# A nanobody against a tetratricopeptide repeat protein

A glutamine on one of the target's helices sits where the starting nanobody's CDR1, CDR2 and framework converge. Hydrophobic side chains lie beside it, with acidic ones farther out. The target is a tetratricopeptide repeat protein from Microseira wollei, possibly a single domain of it.

Target sequence: MKKSQKSKGKKEINVGGSSVQSLLKKAVEQHESGKLYPAETLYKQVVKIQPNHLNANVALAEILQAENKLDEAIEAYKKVLKLQPNNQIAVVALNNLGNAFKEKGKLDEAVEYYQQALKIKPDADVYNNLATTLS

Starting nanobody: QVQLVESGGGLVQPGGSLRLSCAASRSILLRLYSGWYRQAPGKERESVASHRLFGGTNYADSVKGRFTISRDNAKNTVYLQMNSLKPEDTAVYYCTTRGLRGDPPSWGQGTQVTVSS

Backbone model:
Amino acid sequence: MKKSQKSKGKKEINVGGSSVQSLLKKAVEQHESGKLYPAETLYKQVVKIQPNHLNANVALAEILQAENKLDEAIEAYKKVLKLQPNNQIAVVALNNLGNAFKEKGKLDEAVEYYQQALKIKPDADVYNNLATTLS
Amino acid sequence: QVQLVESGGGLVQPGGSLRLSCAASRSILLRLYSGWYRQAPGKERESVASHRLFGGTNYADSVKGRFTISRDNAKNTVYLQMNSLKPEDTAVYYCTTRGLRGDPPSWGQGTQVTVSS
Repeated sequence: MKKSQKSKGKKEINVGGSSVQSLLKKAVEQHESGKLYPAETLYKQVVKIQPNHLNANVALAEILQAENKLDEAIEAYKKVLKLQPNNQIAVVALNNLGNAFKEKGKLDEAVEYYQQALKIKPDADVYNNLATTLS
Repeated sequence: QVQLVESGGGLVQPGGSLRLSCAASRSILLRLYSGWYRQAPGKERESVASHRLFGGTNYADSVKGRFTISRDNAKNTVYLQMNSLKPEDTAVYYCTTRGLRGDPPSWGQGTQVTVSS
């Protein structure tokens, strides 16, 4: 029984990536159960340990935006974009940045973010968001 | 509004296989979450399989090792490969996708899977 190796890799309270994985699992469970405030707290703990943790920053940005904490969500999406600048993750982050700036009434910045998303990958939903912002 | 149409269900013998498809009416590129749920008569809807873009896949214990979720963004389609089917898998199967957290999931009419001798 190789429990010691699993425990070694999972002895993870704040000393390395393995402790983060346990926190992240709990955060996801709370998030999928609709318990947004416990999930947010756990994702913030992950980000405190690993500030550039991709999954935690994405999930946190989504929760913050749903709570209408737009400035915090924007900062979290900007971190995501720095980590993943040119793939599907970037398209999601740029679109959601556009949405957040649109909600703040900053329409020129929203347009710029939607256009950046479209340069990476054309997408009908992003085109619709751009179009509604331009009118 | 995303409309989801499930297909691929049917009547199958125990031990058989089915592949379910879930065609979305719009792009799923921005959808970070895809999932399959099932509902047997008189029971609550339960999660069967889920996929998160950054968090991998999760399966209900009752289907682990037998079912596989996948997706094809270019076809706007989510799949559930179901192997080694059992009578307990008999249910209507529903798919869902989600974008930003605040949107409620869309549900289609579902596709019936019946596993019977």

The structures and outcomes here are computed predictions, not laboratory measurements. Residues are numbered sequentially along each chain, without an antibody numbering scheme.

The glutamine is the target's Q88, and it hydrogen-bonds to the binder's N73 and L29 backbone. Each step mutates the binder and is compared with the baseline, the best design so far.

## CDR2 and its contacts

Step 1 is R52E, which reverses the charge of a binder residue salt-bridged to the target's E32. The modelled interface is about as good as before. E52 only grazes the target's N55, and the binder's F54 loses its hold on target N55 and V58. The salt bridge seems dispensable here, but the baseline keeps R52.

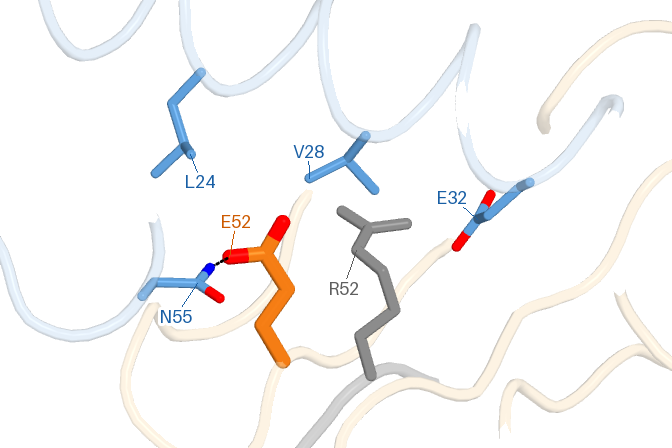
R52E near target V28, E32 and N55, with the old side chain gray, the new one orange and target residues blue. Only one of the repeated predictions is pictured each time, with dashes for its possible hydrogen bonds; only those that persist from model to model count as bonds in the text.

Step 2, L53V, shortens a leucine that rests against the target's Q88. The modelled interface improves, and V53 enters the baseline. Valine retains the contact, while the binder's L32 now reaches Q88 too. The smaller side chain may let both loops settle around the glutamine.

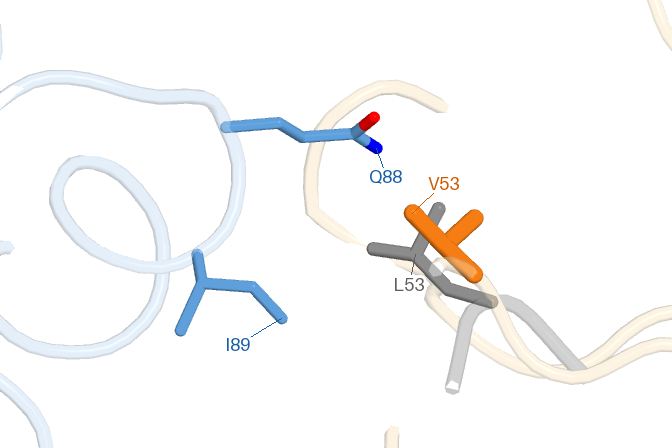
L53V beside target Q88 and I89.

## CDR1 and CDR2 around Q88

Step 3 combines L29Y/G55T. The binder's L29 lies against target Q88, K121 and D123, while its G55 just brushes target N55. Predicted binding is essentially unchanged, so neither mutation is kept. Y29 preserves the backbone hydrogen bond and trades D123 for V91, T55 meets N55, and the binder's R52 switches its salt bridge from target E32 to E62. These exchanges may balance out.

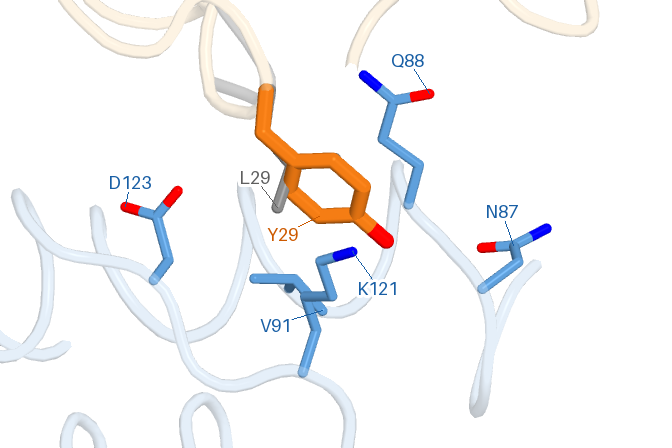
L29Y among target Q88, V91, K121 and D123.

In step 4, L29S puts a small polar residue in place of that same leucine. The variant is a far poorer predicted binder, with no reliable placement on the target. Serine could still make the backbone bond to Q88, which suggests that side-chain packing matters as well.

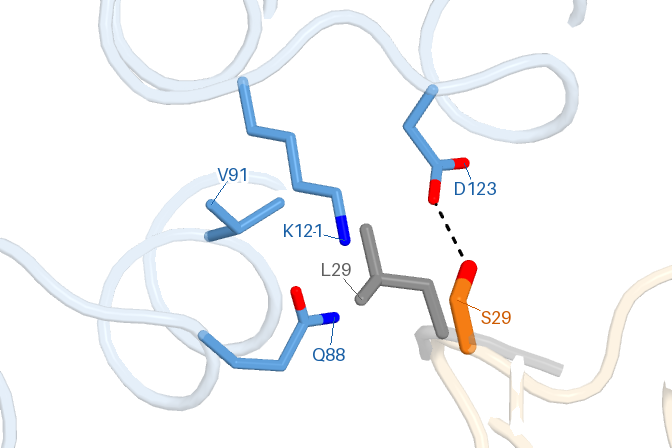
L29S with target Q88, V91, K121 and D123.

Step 5 makes L32F/R52P. The binder's L32 touches target Q88 and V92, and its R52 contacts target V28 and E32. The modelled interface deteriorates sharply, leaving the binding position uncertain. The ring could crowd the site and proline could distort CDR2, but this pair cannot separate the effects.

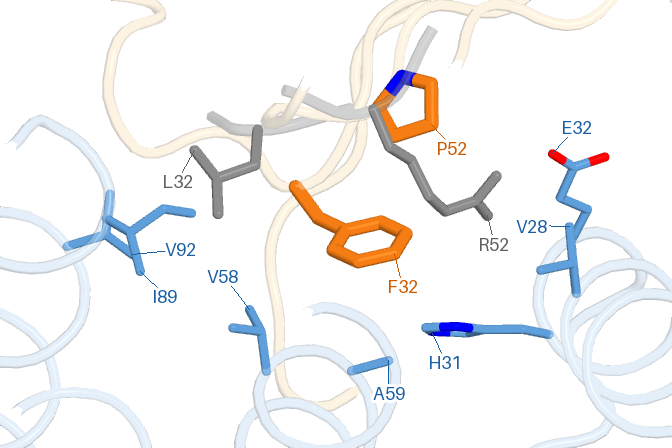
L32F/R52P laid onto the earlier design's pose, near target V28, E32, I89 and V92.

Step 6 tests L32F alone, again replacing the leucine against target Q88 and V92. This too is a much poorer predicted binder. F32 lies against the target's E62 instead, as though the ring cannot fit the leucine's space. New contacts from binder R52 to target E62 and binder L100 to target Q65 do not compensate. A large loss therefore does not require the proline.

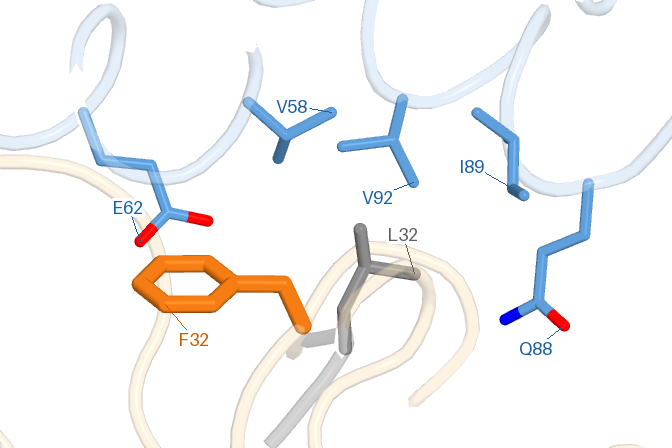
L32F among target E62, Q88 and V92.

## The V92, N95 and V126 patch

Step 7, L30S, changes the binder leucine nestled against target V92, N95 and V126. Predicted binding falls steeply, and no dependable arrangement of the complex emerges. Serine is probably too small and polar to cover the valines.

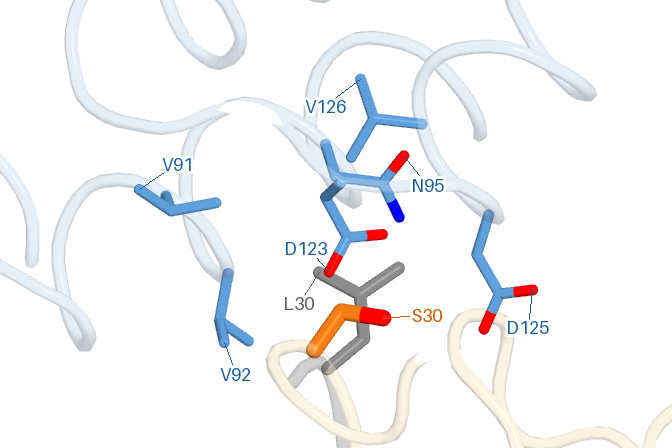
L30S near target V92, N95 and V126.

Step 8 offers the same patch an isomer of leucine, through L30I. The modelled interface deteriorates severely, again without a trustworthy pose. Isoleucine matches leucine in size and hydrophobicity but branches closer to the backbone, so shape appears to matter too.

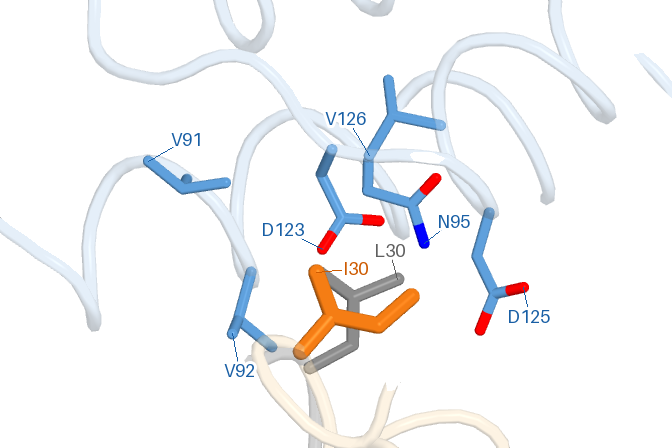
L30I facing target V92, N95 and V126.

## CDR3 and CDR1 between E62 and D123

Step 9 is L100A, trimming a CDR3 leucine that touches target V58 and E62. The modelled interface holds roughly steady, and the baseline stays as it is. Alanine still meets E62, so the rest of the leucine seems to contribute little.

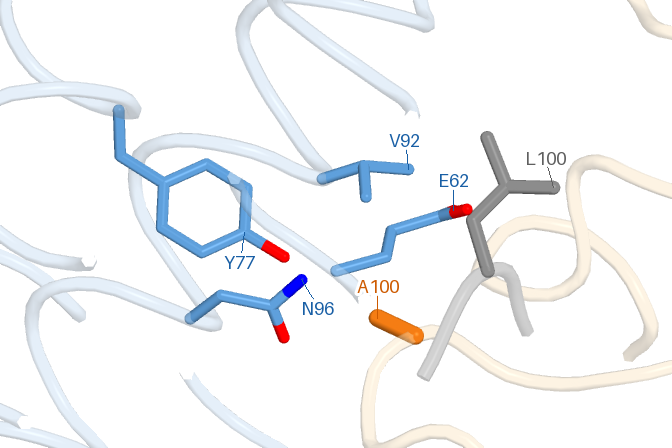
L100A near target E62, V92 and N96, with the old binder laid onto the new pose.

With L29G, step 10 removes the side chain lying against target Q88, K121 and D123. The result is a far poorer predicted binder whose position is unresolved. As with serine, lost packing is a likely cause, and glycine may also loosen the loop.

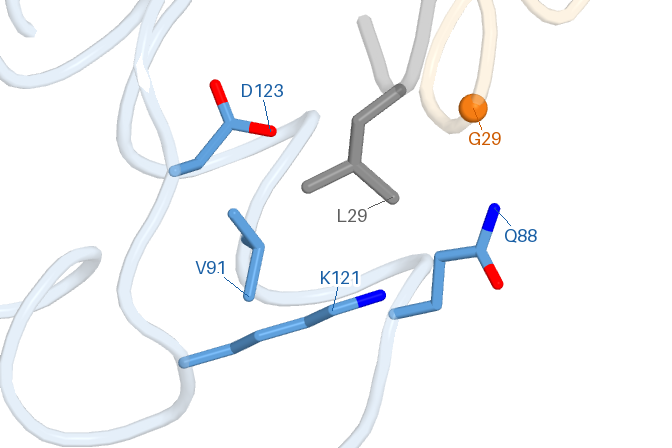
L29G beside target Q88, K121 and D123.

Step 11, L32A, shrinks the binder's contact with target Q88 and V92. The modelled interface deteriorates, though less than with phenylalanine. A32 makes no lasting contact with the target, and a new one between binder R101 and target A66 does not rescue it. Leucine seems to fill a space that alanine leaves empty and phenylalanine overfills.

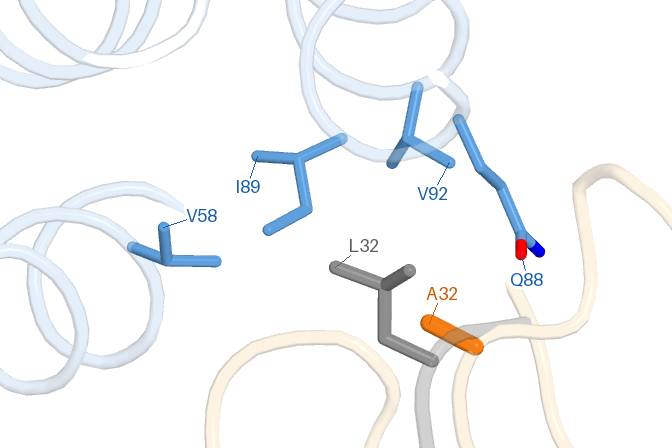
L32A near target Q88, I89 and V92.

In step 12, R101P replaces a CDR3 arginine that only skims target E62, A66 and N99. The variant is a better predicted binder, and P101 joins V53 in the baseline. Proline sits against target E62, I63 and A66. Its compact ring may suit this helix surface better than a long, mobile side chain, and may also stiffen the loop.

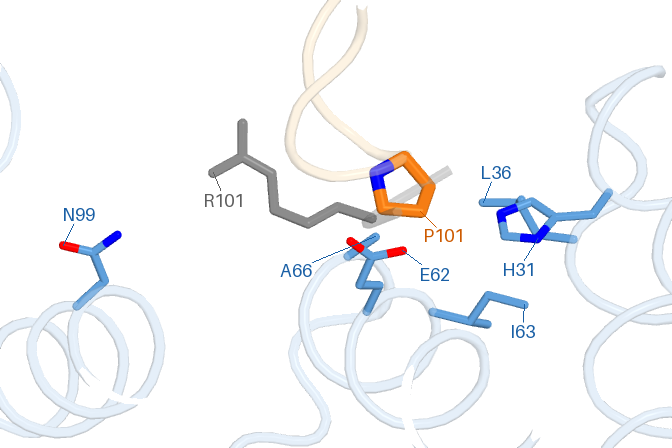
R101P with target E62, I63, A66 and N99.

Step 13, L29R, brings a positive charge to the leucine's place by target Q88, K121 and D123. Predicted binding worsens greatly, and the nanobody cannot be placed with confidence. Although arginine might pair with D123, it would also be close to the positive K121. Together with serine and glycine, it suggests that this position needs largely nonpolar bulk.

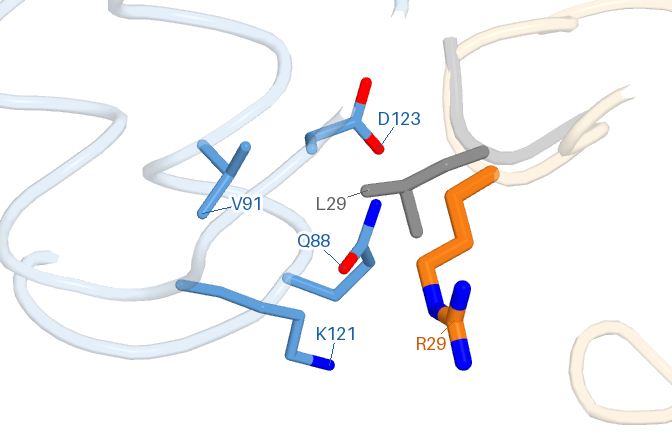
L29R among target Q88, K121 and D123.

## The contacts along CDR1

Step 14 pairs L29Y/Y33H. The binder's L29 still contacts target Q88, K121 and D123, while its Y33 hardly reaches target E32. The modelled interface improves, and both mutations are carried forward. Y29 keeps the backbone bond and lies against Q88, V91 and K121. H33 hydrogen-bonds to target E62, and the binder's R52 gains target V28 and Y43. Since L29Y gave no gain alongside G55T, the histidine's bond is a plausible contributor, but neither mutation is tested alone.

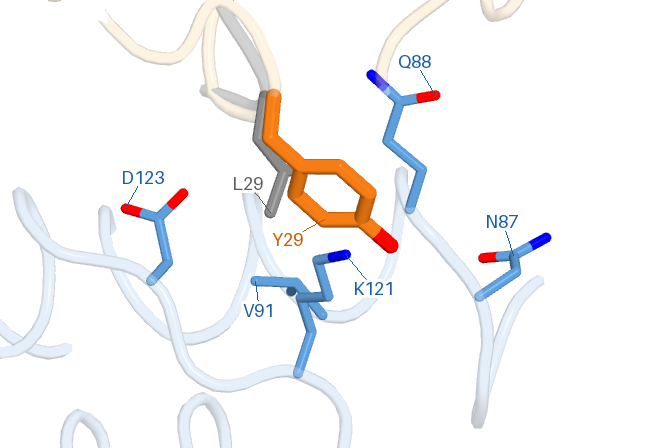
L29Y beside target Q88, V91, K121 and D123.

Step 15 makes L30V/V53Y, altering the binder's leucine against target V92, N95 and V126 and its valine against target Q88 and I89. This is a much poorer predicted binder. V30 retains only V92, Y53 retains only I89, and the binder's L32 loses Q88, despite a new salt bridge from binder R31 to target D125. The loss fits the earlier sensitivity of position 30, although the tyrosine's bulk could also be responsible.

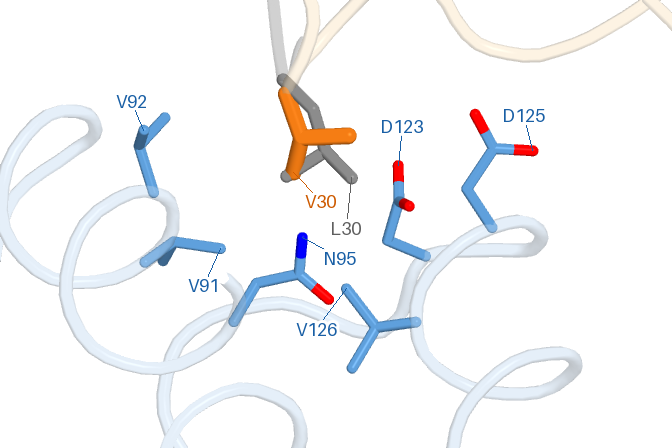
L30V near target V92, N95 and V126.

## The whole interface

The best design comes from step 14 and carries L29Y/Y33H/L53V/R101P. It is a far better predicted binder than the starting nanobody, and its interface is modelled with confidence.

Final nanobody: QVQLVESGGGLVQPGGSLRLSCAASRSIYLRLHSGWYRQAPGKERESVASHRVFGGTNYADSVKGRFTISRDNAKNTVYLQMNSLKPEDTAVYYCTTRGLPGDPPSWGQGTQVTVSS

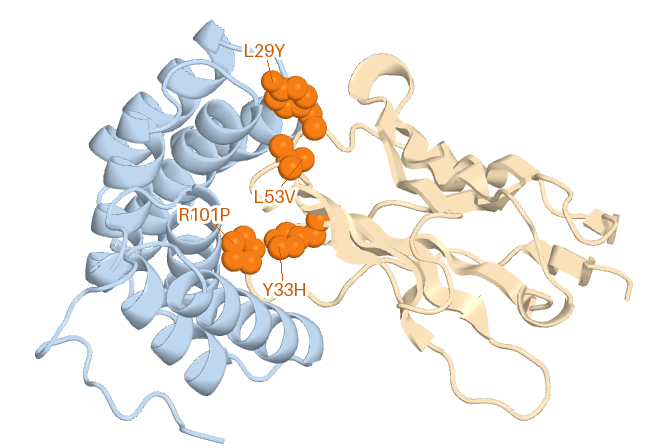
The final complex, with the target pale blue, the binder pale orange and side chains that differ from the start as orange spheres.

The predictions favor a well-fitted hydrophobic CDR1. They prefer leucine at binder position 30, against target V92, N95 and V126, and at position 32, against Q88 and V92. Position 29 accepts leucine or tyrosine, each with a backbone hydrogen bond to Q88.

Around this core, the predictions favor valine at binder position 53 and proline at 101, against the helix bearing target E62 and A66. Histidine at 33, paired with Y29, offers E62 a hydrogen bond. The binder's R52 and L100 appear more replaceable. Its R26, S27, F54 and N73 also contact the target, but their importance is untested.

The changes to avoid, according to the predictions, are small or positively charged residues at binder position 29, serine or early-branching side chains at 30, and either alanine or a phenyl ring at 32. On this target, a close fit around Q88 and V92 appears to count for more than an added salt bridge.